Reading mutations in a minibinder against spermatogenesis associated 6-like protein

The target is isoform 2 of spermatogenesis associated 6-like protein from Boreoeutheria, possibly one domain of it: MPLEVVVELQIRAISCPGVFLPGKQDVYLGVYLMNQYLETNSFPSAFPIMIQESMRFEKVFESAVDPGAVVDLLESFLARFELIQLVPPVWDELAYYEENTRDFLFPEPKLTPSHPRRCREVLMKTALGFPGIAPKIEFSTRTAIRECVFLHRNRFLVDSKSWLL

The starting binder has 71 residues: QSFFDLDSYEQHMLLSLIRRMKRYFPYKGGDEEAYQEQLLDYARESLERNGRLDKFSDEQIRYAIRLVLNQ

Co-folded model of the target and the binder:
């Protein structure tokens, strides 16, 4: 039975107190999650970068038998933030954060993952020559796992049309 | 190596890079092959600046360019 994972990601800000980026070009955050890549709008290259954007990621797991199996599979998927400075037509990665998607969506230390909507902060890893301390990204996630009813309905509708033709 | 030998992140990252380059450097007609070679040069420069060029062959980048231009 296919199961769908839906993640709502709210990105608040990237802070880096006392750090001034030498480049004047705009920056944006690239987000890779569950084999999808989405970008924020561009912002001035000055900390704090007040993003305040939401993104939606969806993935269907065709062969998963239950939500626990889906959570186990998420460990094999990369979750990544990358802070990019636009130097058209090329670009520079200023900092990044990586984690497997299971731990990214269901962080452990203080609370159970039964309520995945938690505001958190993570330190990014910086590119060589970054002008100070590591930036910190503030975000929250809300995750739902549900039966994918539309796939069964669409399959039935296609079969019905075949009979009418 | 073919484009499909890249892992999923590498594939998506490369396609996103190419899409961004196309936005900033759109095709304006003329020699399509020269345009594609210019995109290859920009992609190689971007990857090199970020220490990632070793992960990609020119053949993989050219395939990604064709995918983006055919969308």
């Amino acid at each position: 039975m296919p199961l769908e994972v839906v993640v709502e990601l709210q990105i608040r800000a990237i802070s880096c107190p006392g750090v001034f980026l030498p480049g004047k070009q705009d920056v944006y955050l690239g987000v890779y999650l569950m084999n999808q890549y989405l970008e924020t709008n561009s912002f001035p290259s000055a900390f704090p970068i007040m993003i305040q954007e939401s993104m939606r990621f969806e993935k269907v797991f065709e062969s998963a038998v239950d939500p626990g199996a889906v959570v186990d599979l998420l460990e094999s998927f990369l979750a990544r933030f990358e802070l990019i400075q636009l130097v058209p037509p090329v670009w520079d990665e200023l900092a990044y954060y990586e984690e497997n998607t299971r731990d990214f969506l269901f962080p452990e230390p203080k609370l159970t993952p039964s309520h995945p909507r938690r505001c958190r902060e993570v330190l990014m890893k910086t590119a060589l020559g970054f002008p100070g301390i590591a930036p910190k990204i503030e975000f929250s996630t809300r995750t739902a796992i549900r039966e994918c009813v539309f796939l069964h309905r669409n399959r039935f509708l296609v079969d019905s049309k075949s009979w009418l033709l | 190596q073919s484009f499909f030998d890249l892992d999923s992140y590498e594939q998506h990252m490369l396609l996103s890079l190419i899409r961004r380059m196309k936005r900033y450097f759109p095709y304006k007609g003329g020699d399509e092959e020269a345009y594609q070679e210019q995109l290859l040069d920009y992609a190689r420069e971007s990857l090199e600046r970020n220490g990632r060029l070793d992960k990609f062959s020119d053949e993989q980048i050219r395939y990604a360019i064709r995918l983006v231009l055919n969308q």

The site lies mostly on target strands. The binder's first helix crosses target Tyr28, Tyr32, Tyr37, Glu39, Leu78, Arg80 and Glu82, while its second follows the target segment from Pro89 to Glu93. All structures and binding effects here are computed, not measured. Each design is made from and compared with the best so far, called the incumbent, and mutations are always in the binder.

The first design puts arginine in place of Tyr42 and isoleucine in place of Arg49, both in the second helix. It is predicted to impair binding severely. Tyr42 rested on target Pro89, and Arg49 lay against target Val90 while pairing with Asp92. Isoleucine cannot form that salt bridge, but without a reliable model of the new complex, neither mutation can be singled out.

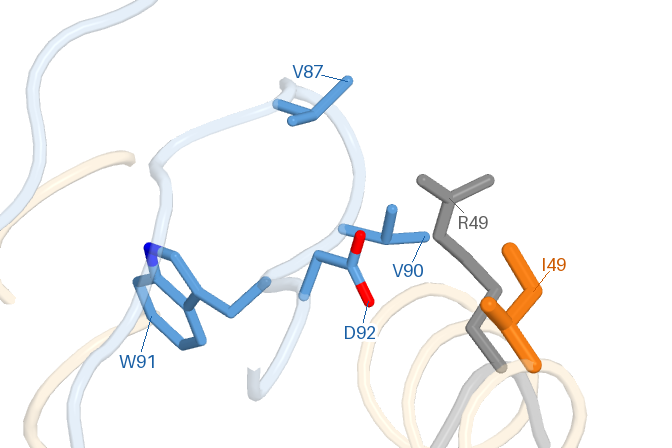
Isoleucine in place of Arg49 near target Val90, Trp91 and Asp92, with the old side chain gray, the new one orange and target residues blue. These views use one predicted model apiece and draw its polar contacts as dashes; some don't hold up in repeat predictions, and the text doesn't count them.

Valine in place of Ser8, tryptophan in place of Met21 and valine in place of Ser46 are together expected to hurt badly. In the first helix, Ser8 hydrogen-bonded to target Tyr32 and Asn35, and Met21 grazed target Pro89. In the second, Ser46 sat against target Val90 and Trp91. Lost hydroxyls or added bulk could be responsible, but the binder's placement is too uncertain to tell.

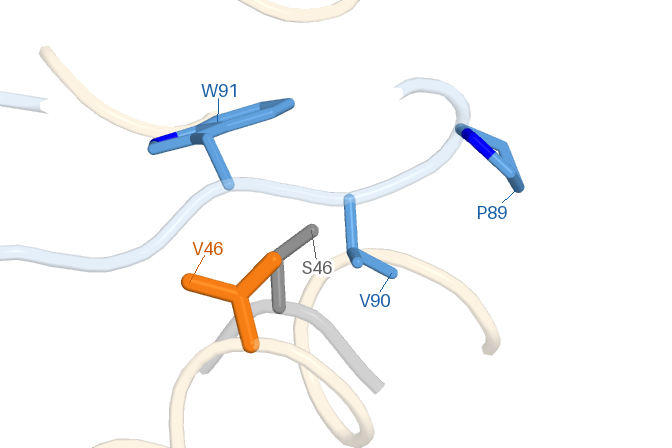
Valine in place of Ser46, with target Pro89, Val90 and Trp91.

Glycine in place of Leu17, in the first helix, is predicted to improve binding greatly and is carried forward. Leucine packed against target Trp91, which glycine hardly reaches. However, binder Met21 now settles on target Pro89 and Trp91, and binder Tyr9 on target Glu82, although binder Arg52 loses its salt bridge to that glutamate. Glycine usually destabilizes helices, so the gain suggests that leucine was crowding the indole ring and keeping its neighbors from seating well.

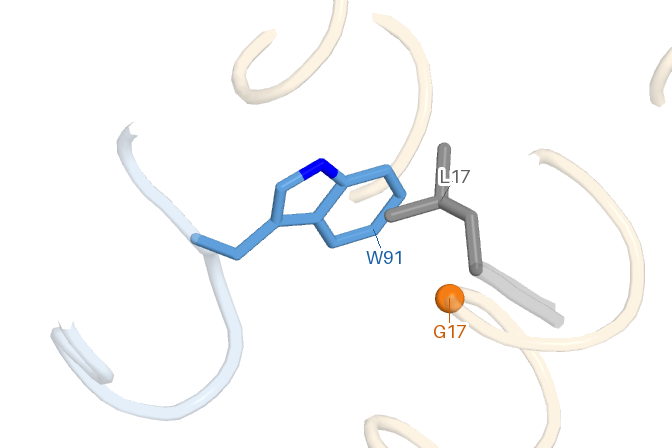
Glycine in place of Leu17, with target Trp91.

The next design has glycine in place of Tyr9, phenylalanine in place of Ile18 and proline in place of Glu45. A large loss of binding is predicted. Tyr9 packed among target Tyr32, Leu78, Arg80 and Glu82 and hydrogen-bonded to the charged pair, whereas glycine makes only a backbone bond to target Asn35. Phe18 gains packing on target Trp91, but Pro45 gives up target Val90 and may distort the second helix. Losing the tyrosine is a plausible cause, though it is not isolated.

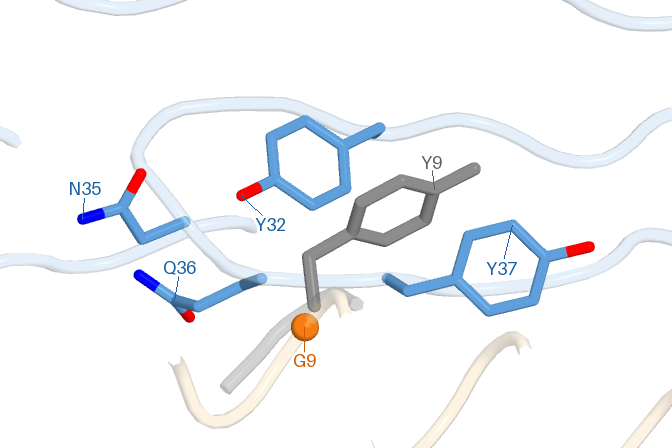
Glycine in place of Tyr9, with the old binder laid onto the new pose beside target Tyr32, Asn35, Gln36 and Tyr37.

Isoleucine in place of Met21 is expected to hurt. Both side chains touch target Pro89 and Trp91, so the contacts do not explain the loss. Flexible, unbranched methionine may simply fit better in this setting.

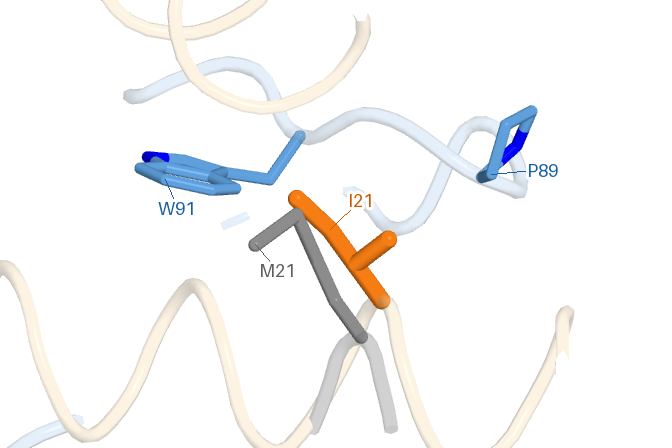
Isoleucine in place of Met21, with target Pro89 and Trp91.

With asparagine in place of Ser46, predicted binding is impaired. The incumbent's serine packs on target Trp91 and hydrogen-bonds to its backbone. Asparagine keeps both interactions and adds target Val90 and the Pro89 backbone, yet binder Ser8 and His12 lose hydrogen bonds to target Tyr32 and Asn35. The larger side chain may shift the whole binder, paying for local gains with distant losses.

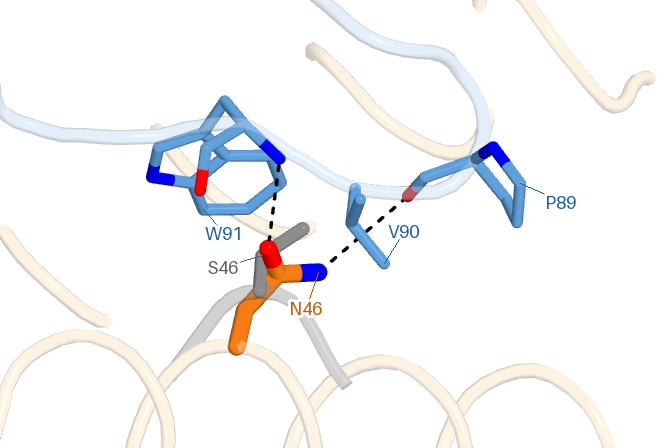
Asparagine in place of Ser46, with target Pro89, Val90 and Trp91.

Another design combines glutamine in place of Tyr9, histidine in place of Arg20 and methionine in place of Ser46. It is expected to hurt severely. It removes the tyrosine's ring, enlarges position 46 and gives up the first-helix salt bridge from Arg20 to target Glu39. No dependable bound structure emerges to separate these effects.

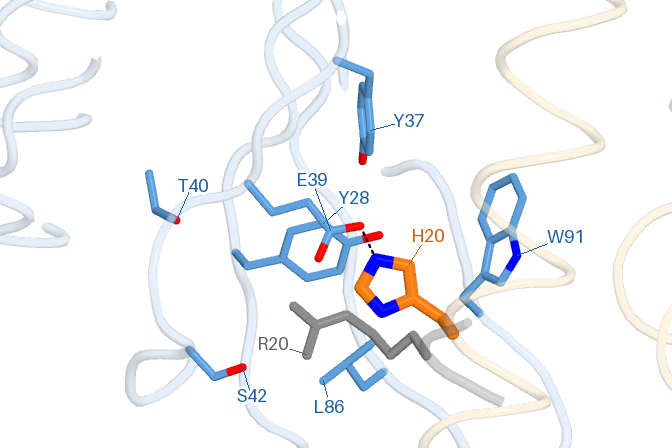
Histidine in place of Arg20, with target Tyr28, Glu39, Leu86 and nearby residues.

Tryptophan in place of Met13 and valine in place of Met21, both in the first helix, are predicted to impair binding. Met13 only brushed the target, while tryptophan hydrogen-bonds to target Glu82 and packs on Trp91. Val21 keeps target Trp91 but no longer reaches Pro89, and binder Tyr42 loses target Val90. Shortening position 21 may outweigh the new contacts, though the tryptophan could also be costly.

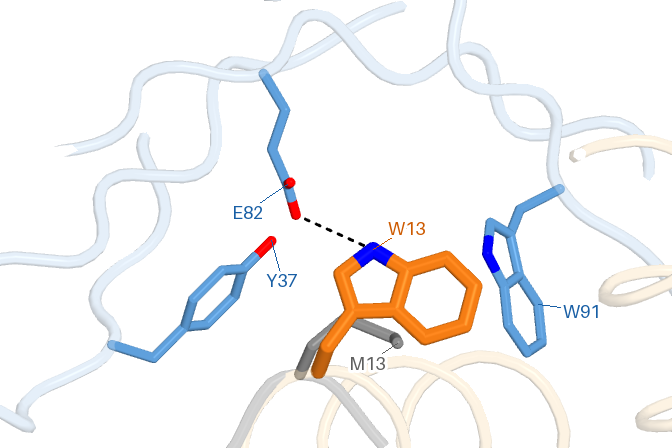
Tryptophan in place of Met13, with target Tyr37, Glu82 and Trp91.

Next come tryptophan in place of Ser8, isoleucine in place of His12 and valine in place of Ser46. The prediction is for greatly impaired binding. Trp8 lies on target Asn35 without serine's hydrogen bonds. Ile12, also in the first helix, gains target Tyr37 but drops histidine's bond to the Asn35 backbone. Val46 cannot bond to the target Trp91 backbone as serine did. Nonpolar contact seems a poor substitute for these bonds taken together.

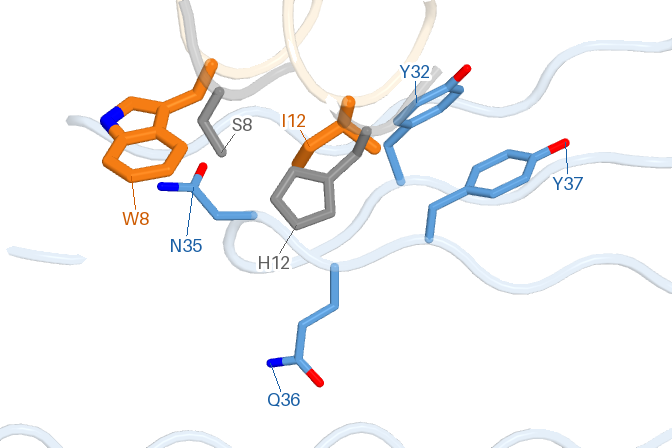
Isoleucine in place of His12 and tryptophan in place of Ser8, with target Tyr32, Asn35, Gln36 and Tyr37.

Asparagine in place of Ser8, asparagine in place of Glu10 and leucine in place of His12 are expected to help, and this design becomes the incumbent. Asn8 preserves the hydrogen bond to target Tyr32 and rests on Asn35. Leu12 trades histidine's contacts with target Asn35 for packing across Tyr32, Gln36 and Tyr37, a largely aromatic surface suited to a nonpolar side chain. Position 10 makes no lasting target contact before or after. The credit belongs to the three as a group.

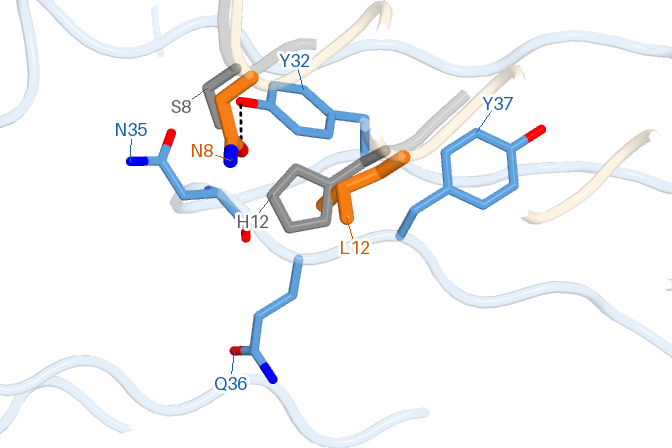
Leucine in place of His12 and asparagine in place of Ser8, with target Tyr32, Asn35, Gln36 and Tyr37.

In the second helix, tryptophan in place of Tyr42, valine in place of Ala43 and proline in place of Arg49 leave predicted binding essentially unchanged. Trp42 covers target Pro89 and Val90 as tyrosine did, and Val43 loses alanine's faint touch on target Trp91. Pro49 gives up target Val90 and the Asp92 salt bridge, while binder Met13 and Leu47 gain packing on target Trp91. The bridge therefore looks dispensable here, and the incumbent stays.

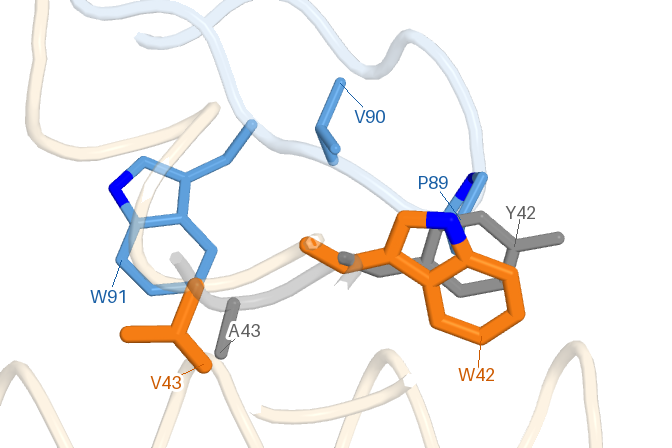
Tryptophan in place of Tyr42 and valine in place of Ala43, with target Pro89, Val90 and Trp91.

Histidine in place of Arg20, now with lysine in place of Arg52, is predicted to improve binding, and both are kept. His20 still packs on target Tyr28 and Leu86, replaces the Glu39 salt bridge with a hydrogen bond, and loses arginine's bonds to Thr40 and Ser42. Lys52, in the loop after the second helix, pairs with both target Glu82 and Glu93, where the incumbent's arginine paired only with Glu93. Either mutation could supply the gain, but histidine alone now seems an unlikely explanation for the earlier loss.

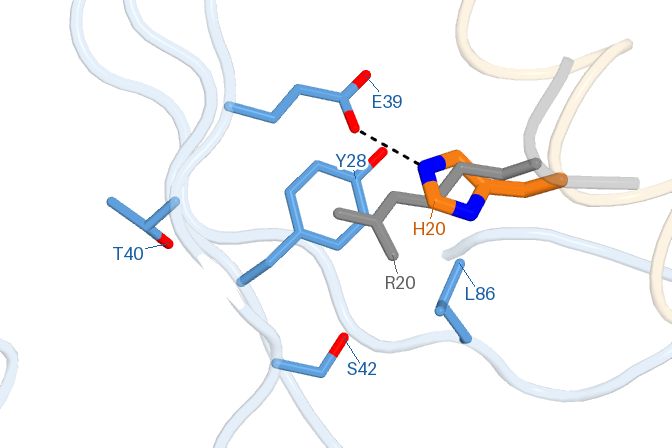
Histidine in place of Arg20, with target Tyr28, Glu39, Thr40, Ser42 and Leu86.

Arginine in place of Met13, isoleucine in place of Met21 and asparagine in place of Tyr42 are expected to make little difference, and are not adopted. Arg13 forms salt bridges with target Glu82 and Glu93, Ile21 stays on target Trp91, and Asn42 stays on target Pro89. Since isoleucine alone was unfavorable earlier, its cost may be offset here or may depend on its surroundings.

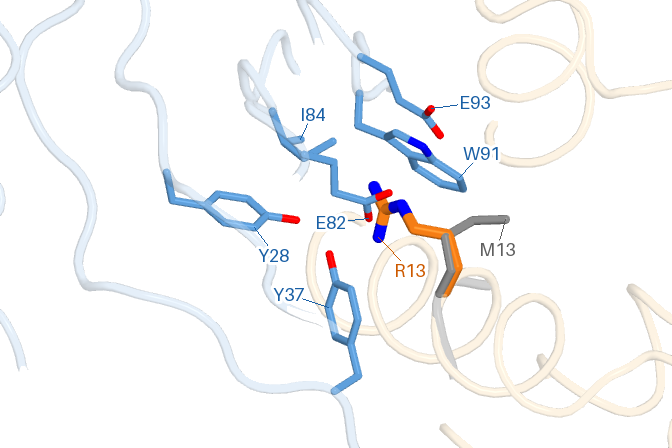
Arginine in place of Met13, with target Glu82, Trp91, Glu93 and nearby residues.

Pairing arginine in place of Met13 with phenylalanine in place of Gln38 is predicted neither to help nor to hurt. Arg13 turns methionine's light contacts into hydrogen bonds with target Tyr28 and Tyr37 and a salt bridge with Glu82. Phe38, in the second helix, just grazes target Pro89, where glutamine had no stable contact. The cost of stripping water from arginine may cancel its new bonds, and the incumbent remains.

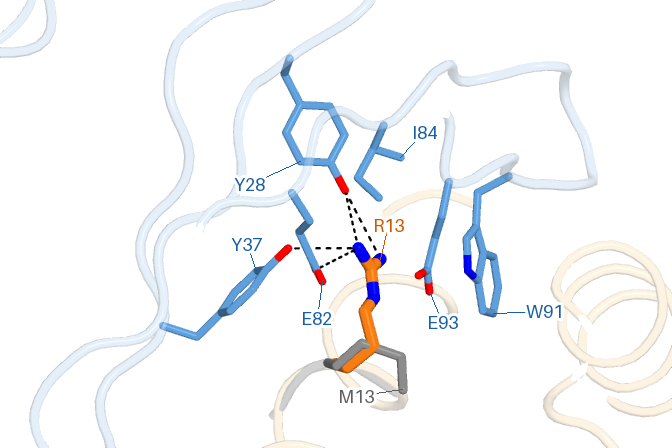
Arginine in place of Met13, with target Tyr28, Tyr37, Glu82 and nearby residues.

Predicted binding also holds steady with serine in place of Tyr24 and asparagine in place of Tyr42, so neither is kept. Ser24, in the first helix, retains target Pro88 but loses Leu86, and Asn42 still meets target Pro89. Neither aromatic ring appears essential against these prolines.

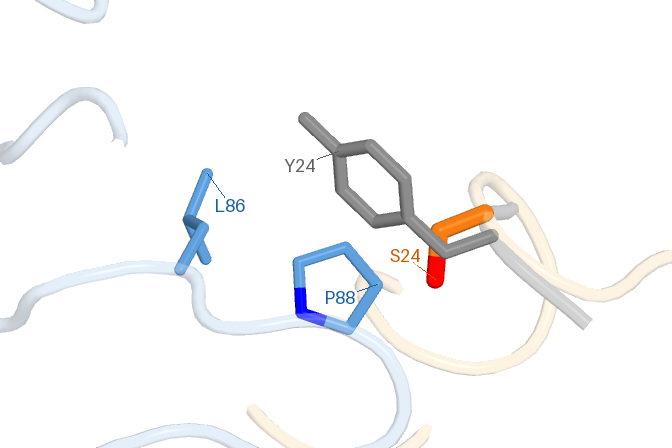
Serine in place of Tyr24, with target Leu86 and Pro88.

A design with arginine in place of Met13, phenylalanine in place of Gln38 and isoleucine in place of Glu45 is expected to bind about as well as the incumbent, which stays. Arg13 again bonds to target Tyr28, Tyr37 and Glu82. Phe38 now packs on target Pro89, and Ile45 lies on target Val90 as glutamate did. Extra nonpolar contact along this stretch seems to earn little.

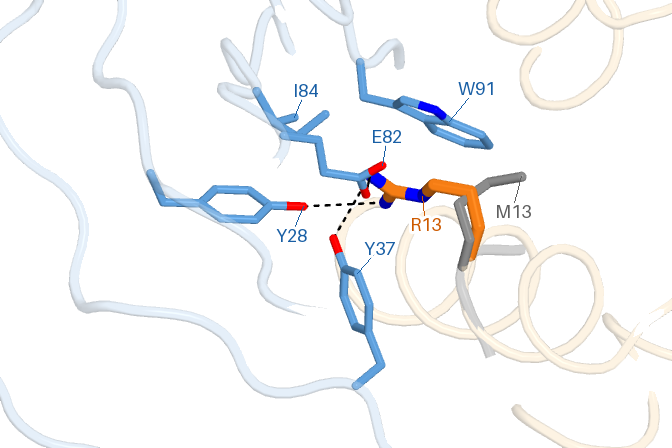
Arginine in place of Met13, with target Tyr28, Tyr37, Glu82, Ile84 and Trp91.

Glutamine in place of Ser16 and aspartate in place of Asn50 are predicted to impair binding. In the first helix, Gln16 keeps serine's packing on target Tyr37 and hydrogen bond to Glu39. In the second, Asp50 keeps asparagine's bond to the target Glu93 backbone and adds one to Trp91, but brings a negative charge close to Asp92. Repulsion is a reasonable inference, although the larger glutamine may contribute.

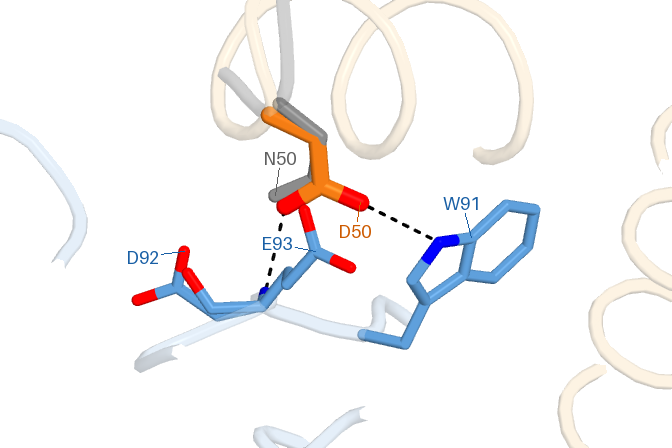
Aspartate in place of Asn50, with target Trp91, Asp92 and Glu93.

The best design overall carries Asn8, Asn10, Leu12, Gly17, His20 and Lys52. Its modelled interface is confident, and it is predicted to bind far better than the starting binder: QSFFDLDNYNQLMLLSGIRHMKRYFPYKGGDEEAYQEQLLDYARESLERNGKLDKFSDEQIRYAIRLVLNQ

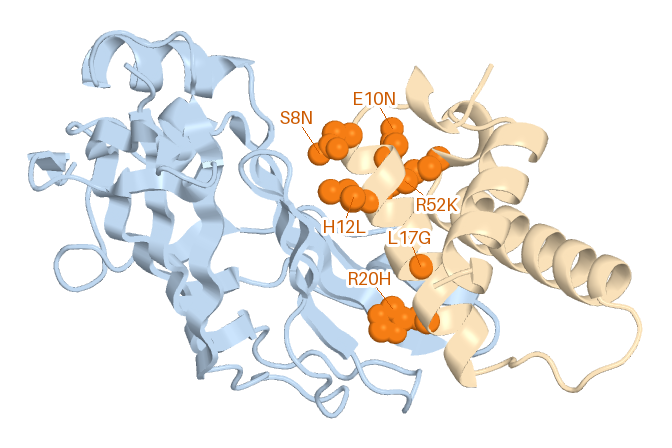
The whole final complex, with the target pale blue, the binder pale orange and side chains that differ from the start as orange spheres.

Against this target, the predictions favor giving Trp91 room. Glycine at binder position 17 is the clearest gain, supported by methionine at 21 and a small serine at 46 that bonds to the target backbone. Every design that enlarges position 46 fares worse, and branching at 21 brings no benefit.

Along the first helix, the favored pattern is a modest polar residue at 8 for target Tyr32, tyrosine at 9 for target Leu78, Arg80 and Glu82, and leucine at 12 across target Tyr32 and Tyr37. Ser16 and His20 supply hydrogen bonds to target Glu39. Designs that strip the ring from 9 or make 8 nonpolar do poorly, though always alongside other mutations.

Near the target's acidic Glu82, Asp92 and Glu93, the predictions favor lysine at 52 and neutral asparagine at 50, and suggest avoiding added negative charge. Positions 24, 42, 45 and 49 tolerate some substitution, while extra contacts from 13 or 38 bring no predicted gain in the combinations tried.